User: The target is an EF-hand domain-containing protein from Pancrustacea, possibly just one domain of it.

Target sequence: MDKISAAQLEVLKRTFSMFDSDKSGFVPTNKIAGILNTLDIKFSEDDVVKKIETIDTGNEGKLNFDNFLIILGNYMAEDDEDDEAMYEELKEAFRLYDKEGNGYITTSTLKEILKELDNKLSDEDLDGIIEEIDEDGSGTVDFDEFMEMMTG

Starting nanobody, numbered sequentially along the chain: QVQLVESGGGLVQTGDSLRLSCAASGRTSGIIEMGWFRQAPGKERELVAAIFASNGITYYADFAKGRFTISRDNAKNMLYLRMSSLKPEDTAVYYCAAYVRLIFSSRFSLRTYWGQGTQVTVSS

Structure prediction before any mutation:
Amino acid sequence: MDKISAAQLEVLKRTFSMFDSDKSGFVPTNKIAGILNTLDIKFSEDDVVKKIETIDTGNEGKLNFDNFLIILGNYMAEDDEDDEAMYEELKEAFRLYDKEGNGYITTSTLKEILKELDNKLSDEDLDGIIEEIDEDGSGTVDFDEFMEMMTG
Amino acid sequence: QVQLVESGGGLVQTGDSLRLSCAASGRTSGIIEMGWFRQAPGKERELVAAIFASNGITYYADFAKGRFTISRDNAKNMLYLRMSSLKPEDTAVYYCAAYVRLIFSSRFSLRTYWGQGTQVTVSS
């Protein structure tokens, strides 16, 4: 069962209210893709349509808040603590690959580390992450820069 | 990580206007939503207004509608709250908040950052 954090729930409530301007208690199913875009969530439009069809069995073209949460739950992280644990694993992996203690690793090495830690990341996801981290295009990632990115 | 610094609070009279500012720095590209919250003495912190980074769509608490305007200057990484027709019940510490998506997750995962707050006092 997917867990939704308090922060995630707050953002989802505001998003629901935004697209339920009439305060009807429903959002149209054709607005789900726009909601995902607003939250900067990557998705396949075909996948979203299929997930909506599974929930909107009556083909009503709208979702109440509970069904909206079920749909969005498919795109949620499982736990904020899992993110913290993944951060610590990534920190340790970085140390292992920087065997000489130089304080940096190559972007290709970081890409491999991220693949092992989160196998749901596509090559496009990984390239985007690398591009954001490696702003100067050096082809290396400084450990302190990396930690700053991960801690937010 | 994201750092938030509020400014613009102070003592004003009923009916006055006031503009709060929040300077964001650090990994601002990861911000998906920013907002203003307030906390009056003895009360829980409550949302005032929010704005989404990707499309600029805004949300307002009922008490803020028609009186308060949230806006964002992307070039300067500034968040603003223009408050007009201020009332004594608007007296509170106002906080800037940013909701930041974690960089390496394929799923939606958030971290919330808060400023230190700025006091707004509205005298009768």
């Amino acid at each position: 069962m997917d867990k939704i954090s308090a922060a995630q729930l707050e953002v989802l409530k505001r998003t629901f209210s935004m697209f339920d301007s009439d305060k009807s208690g429903f959002v149209p199913t054709n607005k789900i893709a726009g909601i995902l875009n607003t939250l900067d969530i990557k998705f396949s439009e075909d996948d979203v349509v299929k997930k909506i069809e599974t929930i909107d069995t009556g083909n009503e073209g709208k979702l109440n808040f509970d069904n909206f949460l079920i749909i969005l739950g498919n795109y949620m992280a499982e736990d904020d603590e899992d993110d913290e644990a993944m951060y610590e694993e990534l920190k340790e992996a970085f140390r292992l690959y920087d065997k000489e203690g130089n304080g940096y690793i190559t972007t290709s090495t970081l890409k491999e580390i991220l693949k092992e830690l989160d196998n749901k990341l596509s090559d496009e996801d990984l390239d985007g992450i690398i591009e954001e981290i490696d702003e100067d295009g050096s082809g290396t990632v400084d450990f302190d820069e990396f930690m700053e990115m991960m801690t937010g | 990580q994201v750092q938030l610094v509020e400014s613009g609070g102070g003592l004003v009279q009923t009916g006055d206007s006031l503009r709060l500012s929040c300077a964001a720095s650090g990994r601002t590209s990861g911000i998906i939503e920013m907002g203003w919250f307030r906390q009056a003495p003895g009360k829980e912190r409550e949302l005032v207004a929010a704005i989404f980074a990707s499309n600029g769509i805004t949300y307002y608490a009922d008490f803020a509608k028609g009186r308060f305007t949230i806006s964002r200057d992307n070039a300067k990484n500034m968040l603003y709250l223009r408050m007009s027709s201020l009332k004594p019940e608007d007296t509170a510490v106002y906080y800037c908040a940013a909701y930041v998506r974690l960089i390496f997750s394929s799923r939606f995962s958030l971290r919330t950052y808060w400023g230190q707050g700025t006091q707004v006092t509205v005298s009768s």

Expert: All structures and binding effects here are computed rather than measured, so they may be mistaken.

User: The first step edits the binder with p.Glu33Phe and p.Phe52Leu. Keep or toss?

Expert: Toss; predicted binding worsens. In the starting design, Glu33 in CDR1 forms a salt bridge with target Arg14, and Phe52 in CDR2 rests on target Val11, Met18 and Thr38. The edits remove a charge and shrink a hydrophobic side chain. Either could matter, but the variant has no reliable pose to inspect.

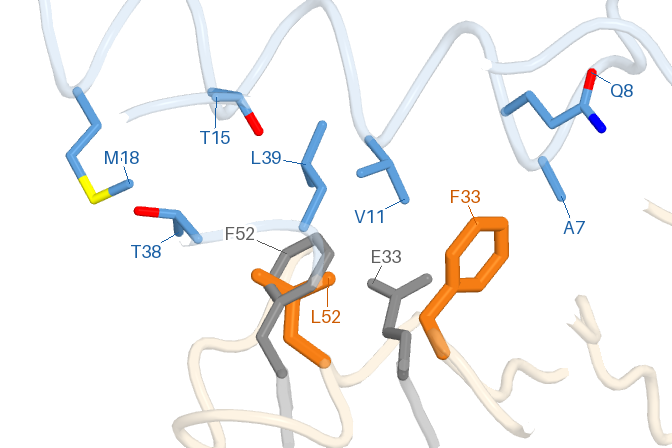
Binder edits p.Glu33Phe and p.Phe52Leu near target Val11, Met18 and Thr38, with old side chains gray, new ones orange and target residues blue. Only one of the repeated predictions is pictured each time, with dashes for its possible hydrogen bonds; the text counts only contacts that most of the models share.

User: Do p.Ser54Ala and p.Asn55Gly make the binder stick better?

Expert: No, they make predicted binding worse. Both original CDR2 residues hydrogen-bond to target Thr38, Ser54 through that residue's backbone. Alanine and glycine lack polar side chains, which may explain the decline, though the new placement is uncertain.

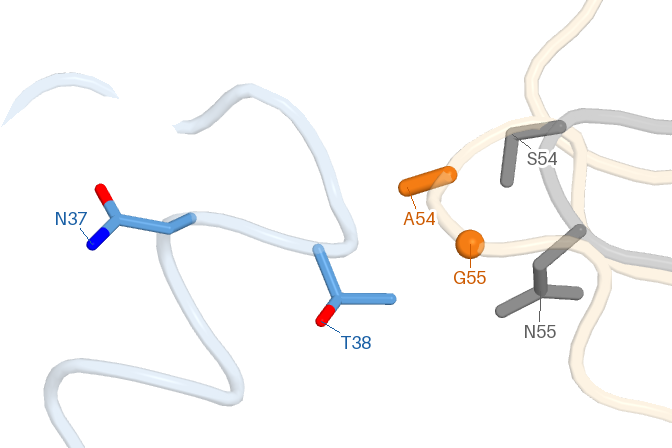
Edits p.Ser54Ala and p.Asn55Gly beside target Asn37 and Thr38.

User: Statement: p.Leu102Phe with p.Tyr113Ile would impair recognition of the target. True?

Expert: Not true; predicted recognition stays about steady. In CDR3, Leu102 lies against target Asp83, while Tyr113 touches target Gly152 and hydrogen-bonds to its backbone. Neither replacement holds a consistent contact, so those interactions seem dispensable in this pose. The starting design remains the best so far.

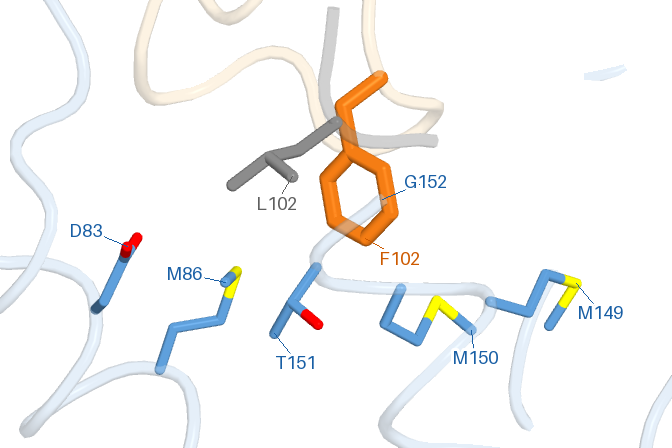
Edit p.Leu102Phe with target Asp83, Met86 and Met149 through Gly152.

User: If we introduce p.Ala50Gly and p.Ile103Val, should we expect improvement?

Expert: No, expect a decline. Ala50 in CDR2 only grazes target Arg14, but Ile103 in CDR3 nestles against target Ile129, Glu132, Met149 and Met150. Valine offers less hydrophobic surface and glycine may loosen the backbone, but no dependable pose emerges to test either idea.

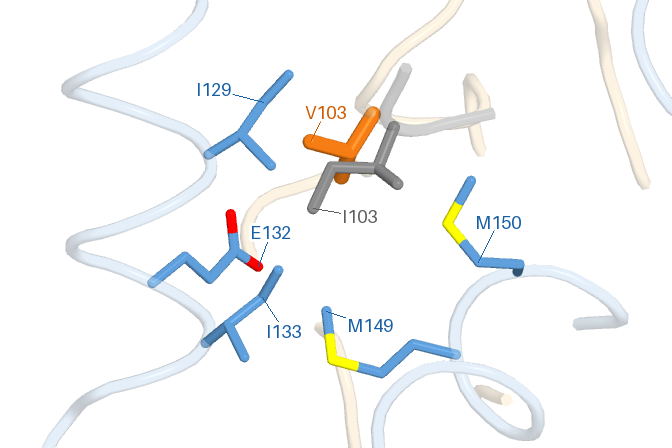
Edit p.Ile103Val among target Ile129, Glu132, Met149 and Met150.

User: True or false: p.Ser109Arg with p.Thr112Glu strengthens binding.

Expert: True, modelled binding improves, making this the best design so far. In CDR3, Ser109 hydrogen-bonds to target Asp83; arginine forms a salt bridge there and also leans on target Ala77. Binder position 112 just brushes target Ala7 either way. A positive charge beside this acidic stretch is a plausible reason, although the edits are not tried separately.

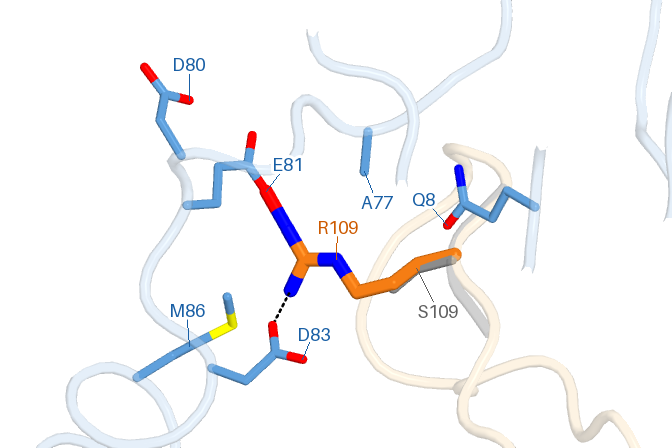
Edit p.Ser109Arg near target Ala77, Asp80, Glu81 and Asp83.

User: Building on that, p.Ser54Asp and p.Tyr59Arg: keep or toss?

Expert: Toss; predicted binding falls sharply. Ser54 bonds to the backbone of target Thr38, and Tyr59, also in CDR2, lies on target Arg14 and Ser17. Aspartate cannot normally donate a hydrogen bond as serine does, and arginine could repel target Arg14. Both are guesses, since the variant finds no convincing pose.

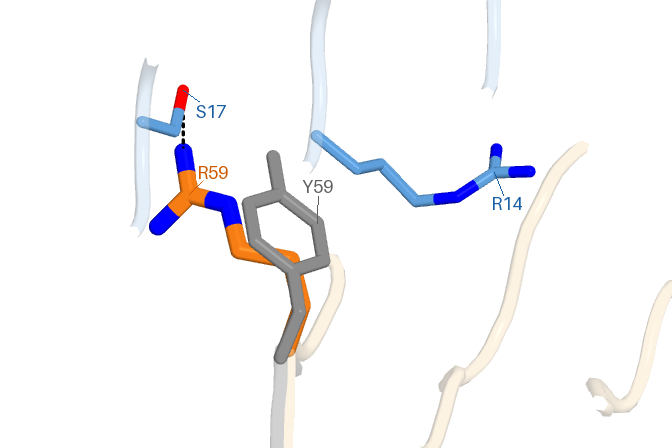
Edit p.Tyr59Arg beside target Arg14 and Ser17.

User: Do p.Glu33Asp and p.Tyr99Phe give a tighter hold on the target?

Expert: No, predicted binding is much worse, with no trustworthy pose. Aspartate keeps the charge of Glu33 but is a carbon shorter, so it may struggle to reach target Arg14. Phenylalanine keeps the ring that CDR3's Tyr99 sets against target Ala7 and Val11, but drops the hydroxyl. Which edit costs more is unclear.

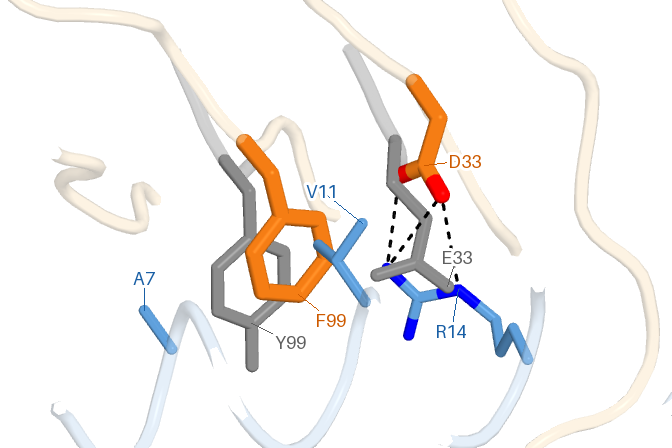
Edits p.Glu33Asp and p.Tyr99Phe with target Ala7, Val11 and Arg14.

User: Statement: p.Ser29Phe would impair recognition. True?

Expert: Not true; predicted recognition improves, and this becomes the best design so far. Ser29 in CDR1 hardly reaches target Glu132, whereas phenylalanine settles among target Leu114, Leu121, Ile129, Met149 and Met150. Burying a ring in that hydrophobic patch probably drives the gain. The pose also shifts: binder Ser106 gains a hydrogen bond to target Glu89, and binder Arg109 loses its salt bridge.

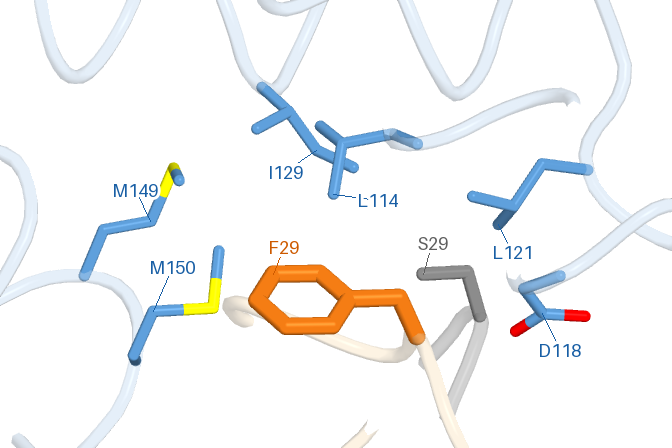
Edit p.Ser29Phe among target Leu114, Leu121, Ile129, Met149 and Met150, with the old binder laid onto the new pose.

User: Should we expect improvement from adding p.Glu33Thr and p.Ser54Leu?

Expert: No, expect a steep decline. Thr33 gives up the salt bridge to target Arg14 and only skims target Val11. Leu54 trades the hydrogen bond to target Thr38 for contact with target Asp40, a poor partner for a greasy side chain. Either loss could be responsible.

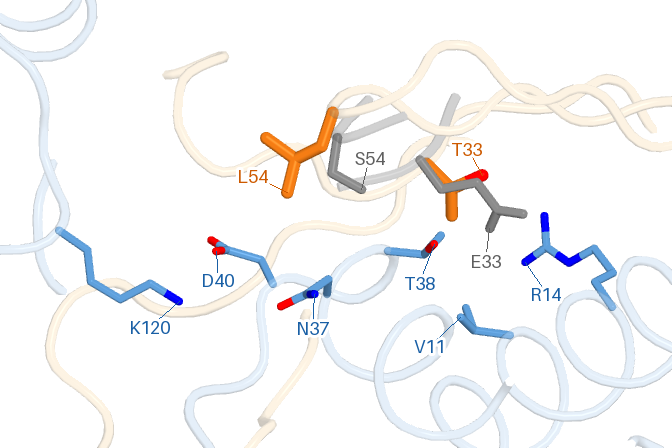
Edits p.Glu33Thr and p.Ser54Leu near target Val11, Arg14, Thr38 and Asp40.

User: True or false: p.Phe52Leu on its own strengthens binding.

Expert: False; computed binding gets far weaker, so phenylalanine stays. Its ring now spans target Thr15, Met18 and Thr38, and leucine reaches only the last two. Elsewhere, binder Arg27 loses its salt bridge to target Glu132, although binder Arg109 regains one with target Asp83. The broad ring appears to help seat the whole binder.

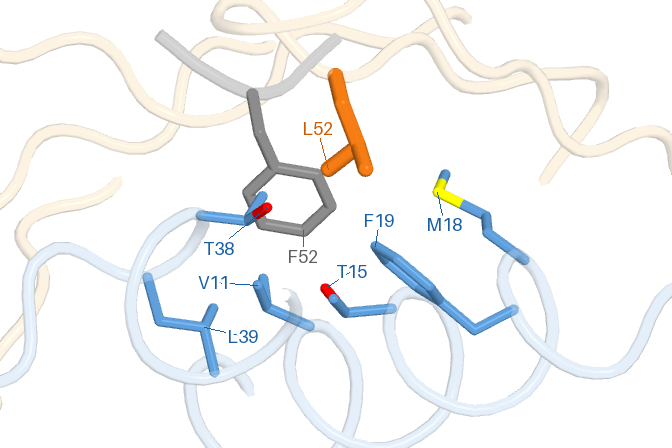
Edit p.Phe52Leu with target Thr15, Met18, Phe19 and Thr38.

User: Keep or toss p.Val100Arg with p.Ile103Pro?

Expert: Keep; predicted binding improves, giving a new best design so far. CDR3 position 100 has no stable target contact before or after. Ile103 by now rests on target Leu117, while Pro103 meets target Met150 and makes a backbone hydrogen bond to target Tyr87. Binder Arg101 gains salt bridges to target Asp40 and Asp118. Proline may set a useful loop shape, but neither edit can be credited alone.

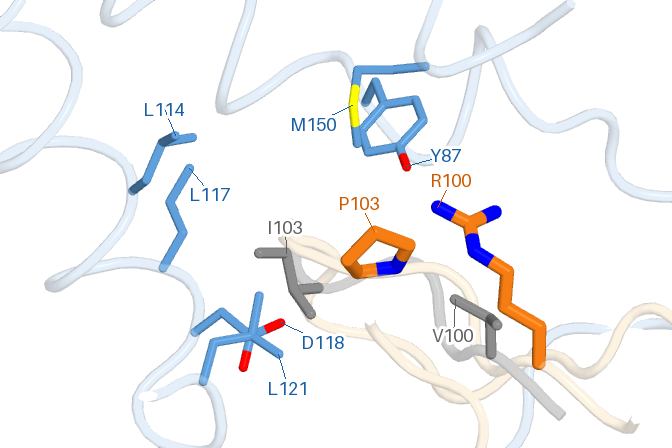
Edits p.Val100Arg and p.Ile103Pro near target Tyr87, Leu117 and Met150.

User: Does p.Leu102Ile make the binder stick better?

Expert: No, it makes predicted binding worse and is dropped. Leu102 now touches target Met86 and Tyr87, while isoleucine retains only Met86. Binder Arg27 also loses a hydrogen bond to the backbone of target Met149. Branching closer to the backbone may fit this loop less well.

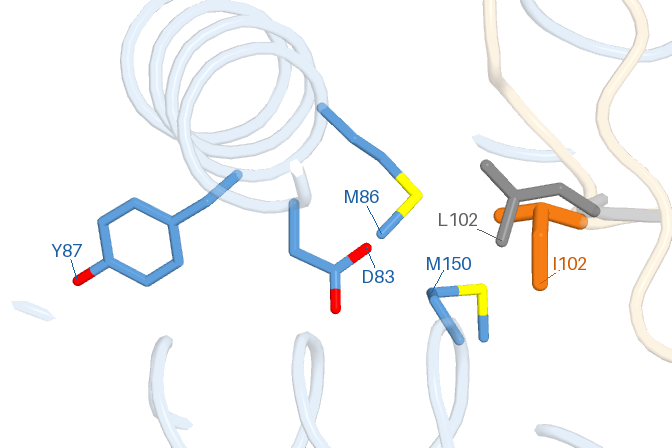
Edit p.Leu102Ile beside target Met86, Tyr87 and Met150.

User: Statement: p.Arg101Gln would impair recognition. True?

Expert: Not true; predicted recognition improves, and this is now the best design so far. Arg101 in CDR3 forms salt bridges with target Asp40 and Asp118. Glutamine gives up both, but stays against Asp40 and hydrogen-bonds to its backbone. As the pose shifts, binder Gln1 and Arg27 engage target Gly152, and binder Ser54 loses its bond to target Thr38. The contacts do not clearly explain the gain.

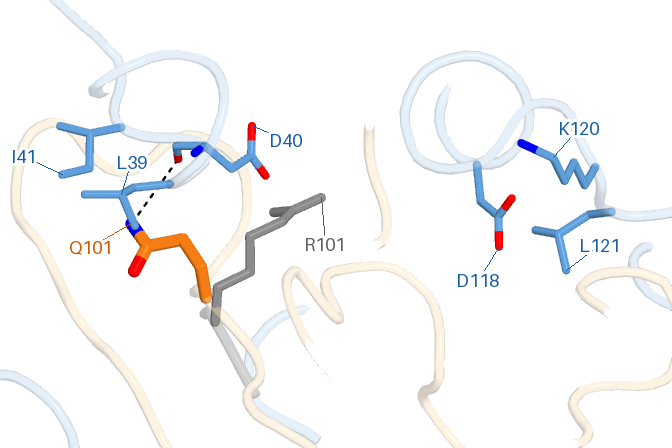
Edit p.Arg101Gln near target Asp40, Asp118 and Lys120.

User: If we introduce p.Phe29Tyr and p.Asn55Pro, should the binder improve?

Expert: No, expect a large decline. Phe29 sits among target Leu114, Leu117, Met149 and Met150, and tyrosine keeps only Met149. Binder position 55 is peripheral, brushing target Met18 before and Thr38 after. The hydroxyl probably suits the hydrophobic patch poorly, though proline could also distort CDR2.

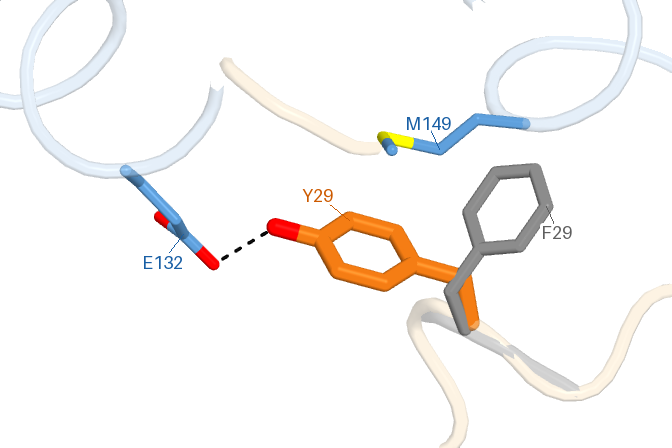
Edit p.Phe29Tyr near target Glu132 and Met149, with the old binder laid onto the new pose.

User: True or false: p.Tyr59Ile with p.Phe104Tyr strengthens binding.

Expert: False; predicted binding is much weaker. Ile59 still meets target Arg14 but loses Ser17. Phe104 in CDR3 fills a pocket of target Ala93, Tyr97, Ile113, Leu117, Phe146 and Met150, whereas tyrosine lies against target Ile129, Met149 and Met150. That suggests the pocket disfavors a hydroxyl, although the two edits are not separated.

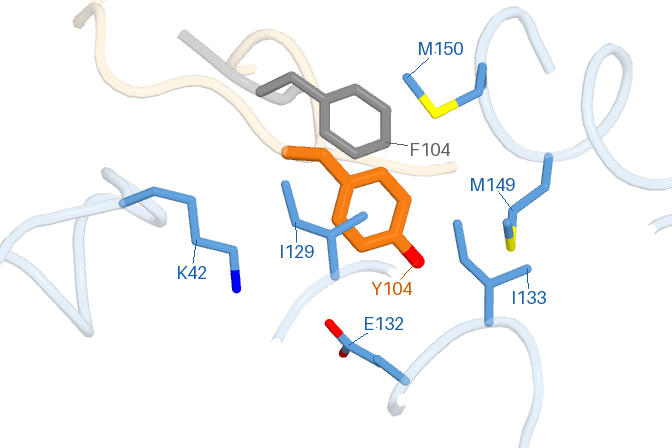
Edit p.Phe104Tyr near target Ile129, Met149 and Met150, with the old binder laid onto the new pose.

User: Which design comes out best overall?

Expert: The one carrying p.Ser29Phe, p.Val100Arg, p.Arg101Gln, p.Ile103Pro, p.Ser109Arg and p.Thr112Glu. It is predicted to bind far better than the start, with a confidently modelled interface.

Final sequence: QVQLVESGGGLVQTGDSLRLSCAASGRTFGIIEMGWFRQAPGKERELVAAIFASNGITYYADFAKGRFTISRDNAKNMLYLRMSSLKPEDTAVYYCAAYRQLPFSSRFRLREYWGQGTQVTVSS

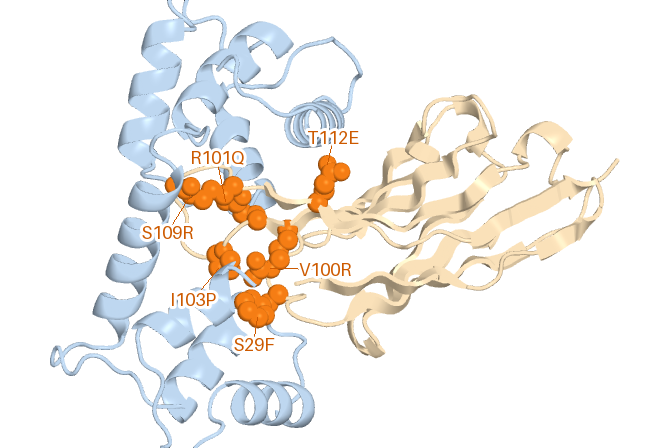
The final complex, with the target pale blue, the binder pale orange and side chains that differ from the start as orange spheres.

User: What does this target want from a binder?

Expert: The predictions favor aromatic rings on its hydrophobic surfaces. Binder Phe29 and Phe104 occupy neighboring sites that share target Leu117 and Met150, and binder Phe52 covers target Thr15, Met18 and Thr38. Binder Phe108, never edited, contacts target Val11, Leu12, Leu39, Ile41 and Met76. Leu102 and Pro103 add nonpolar contact from CDR3.

Around these, the predictions favor well-placed polar partners: binder Glu33 and Tyr59 at target Arg14, binder Arg27 at target Glu132, and binder Arg109, which ends up paired with target Asp82 and Glu89. More salt bridges are not always better, since neutral glutamine beats arginine at binder position 101.

The clearest edits to avoid are leucine at binder position 52 and isoleucine at 102, each predicted to weaken binding on its own. Tyrosine at 29 or 104, and replacements of Glu33, Ser54 or Tyr59, also look unfavorable, though that evidence comes only from paired edits.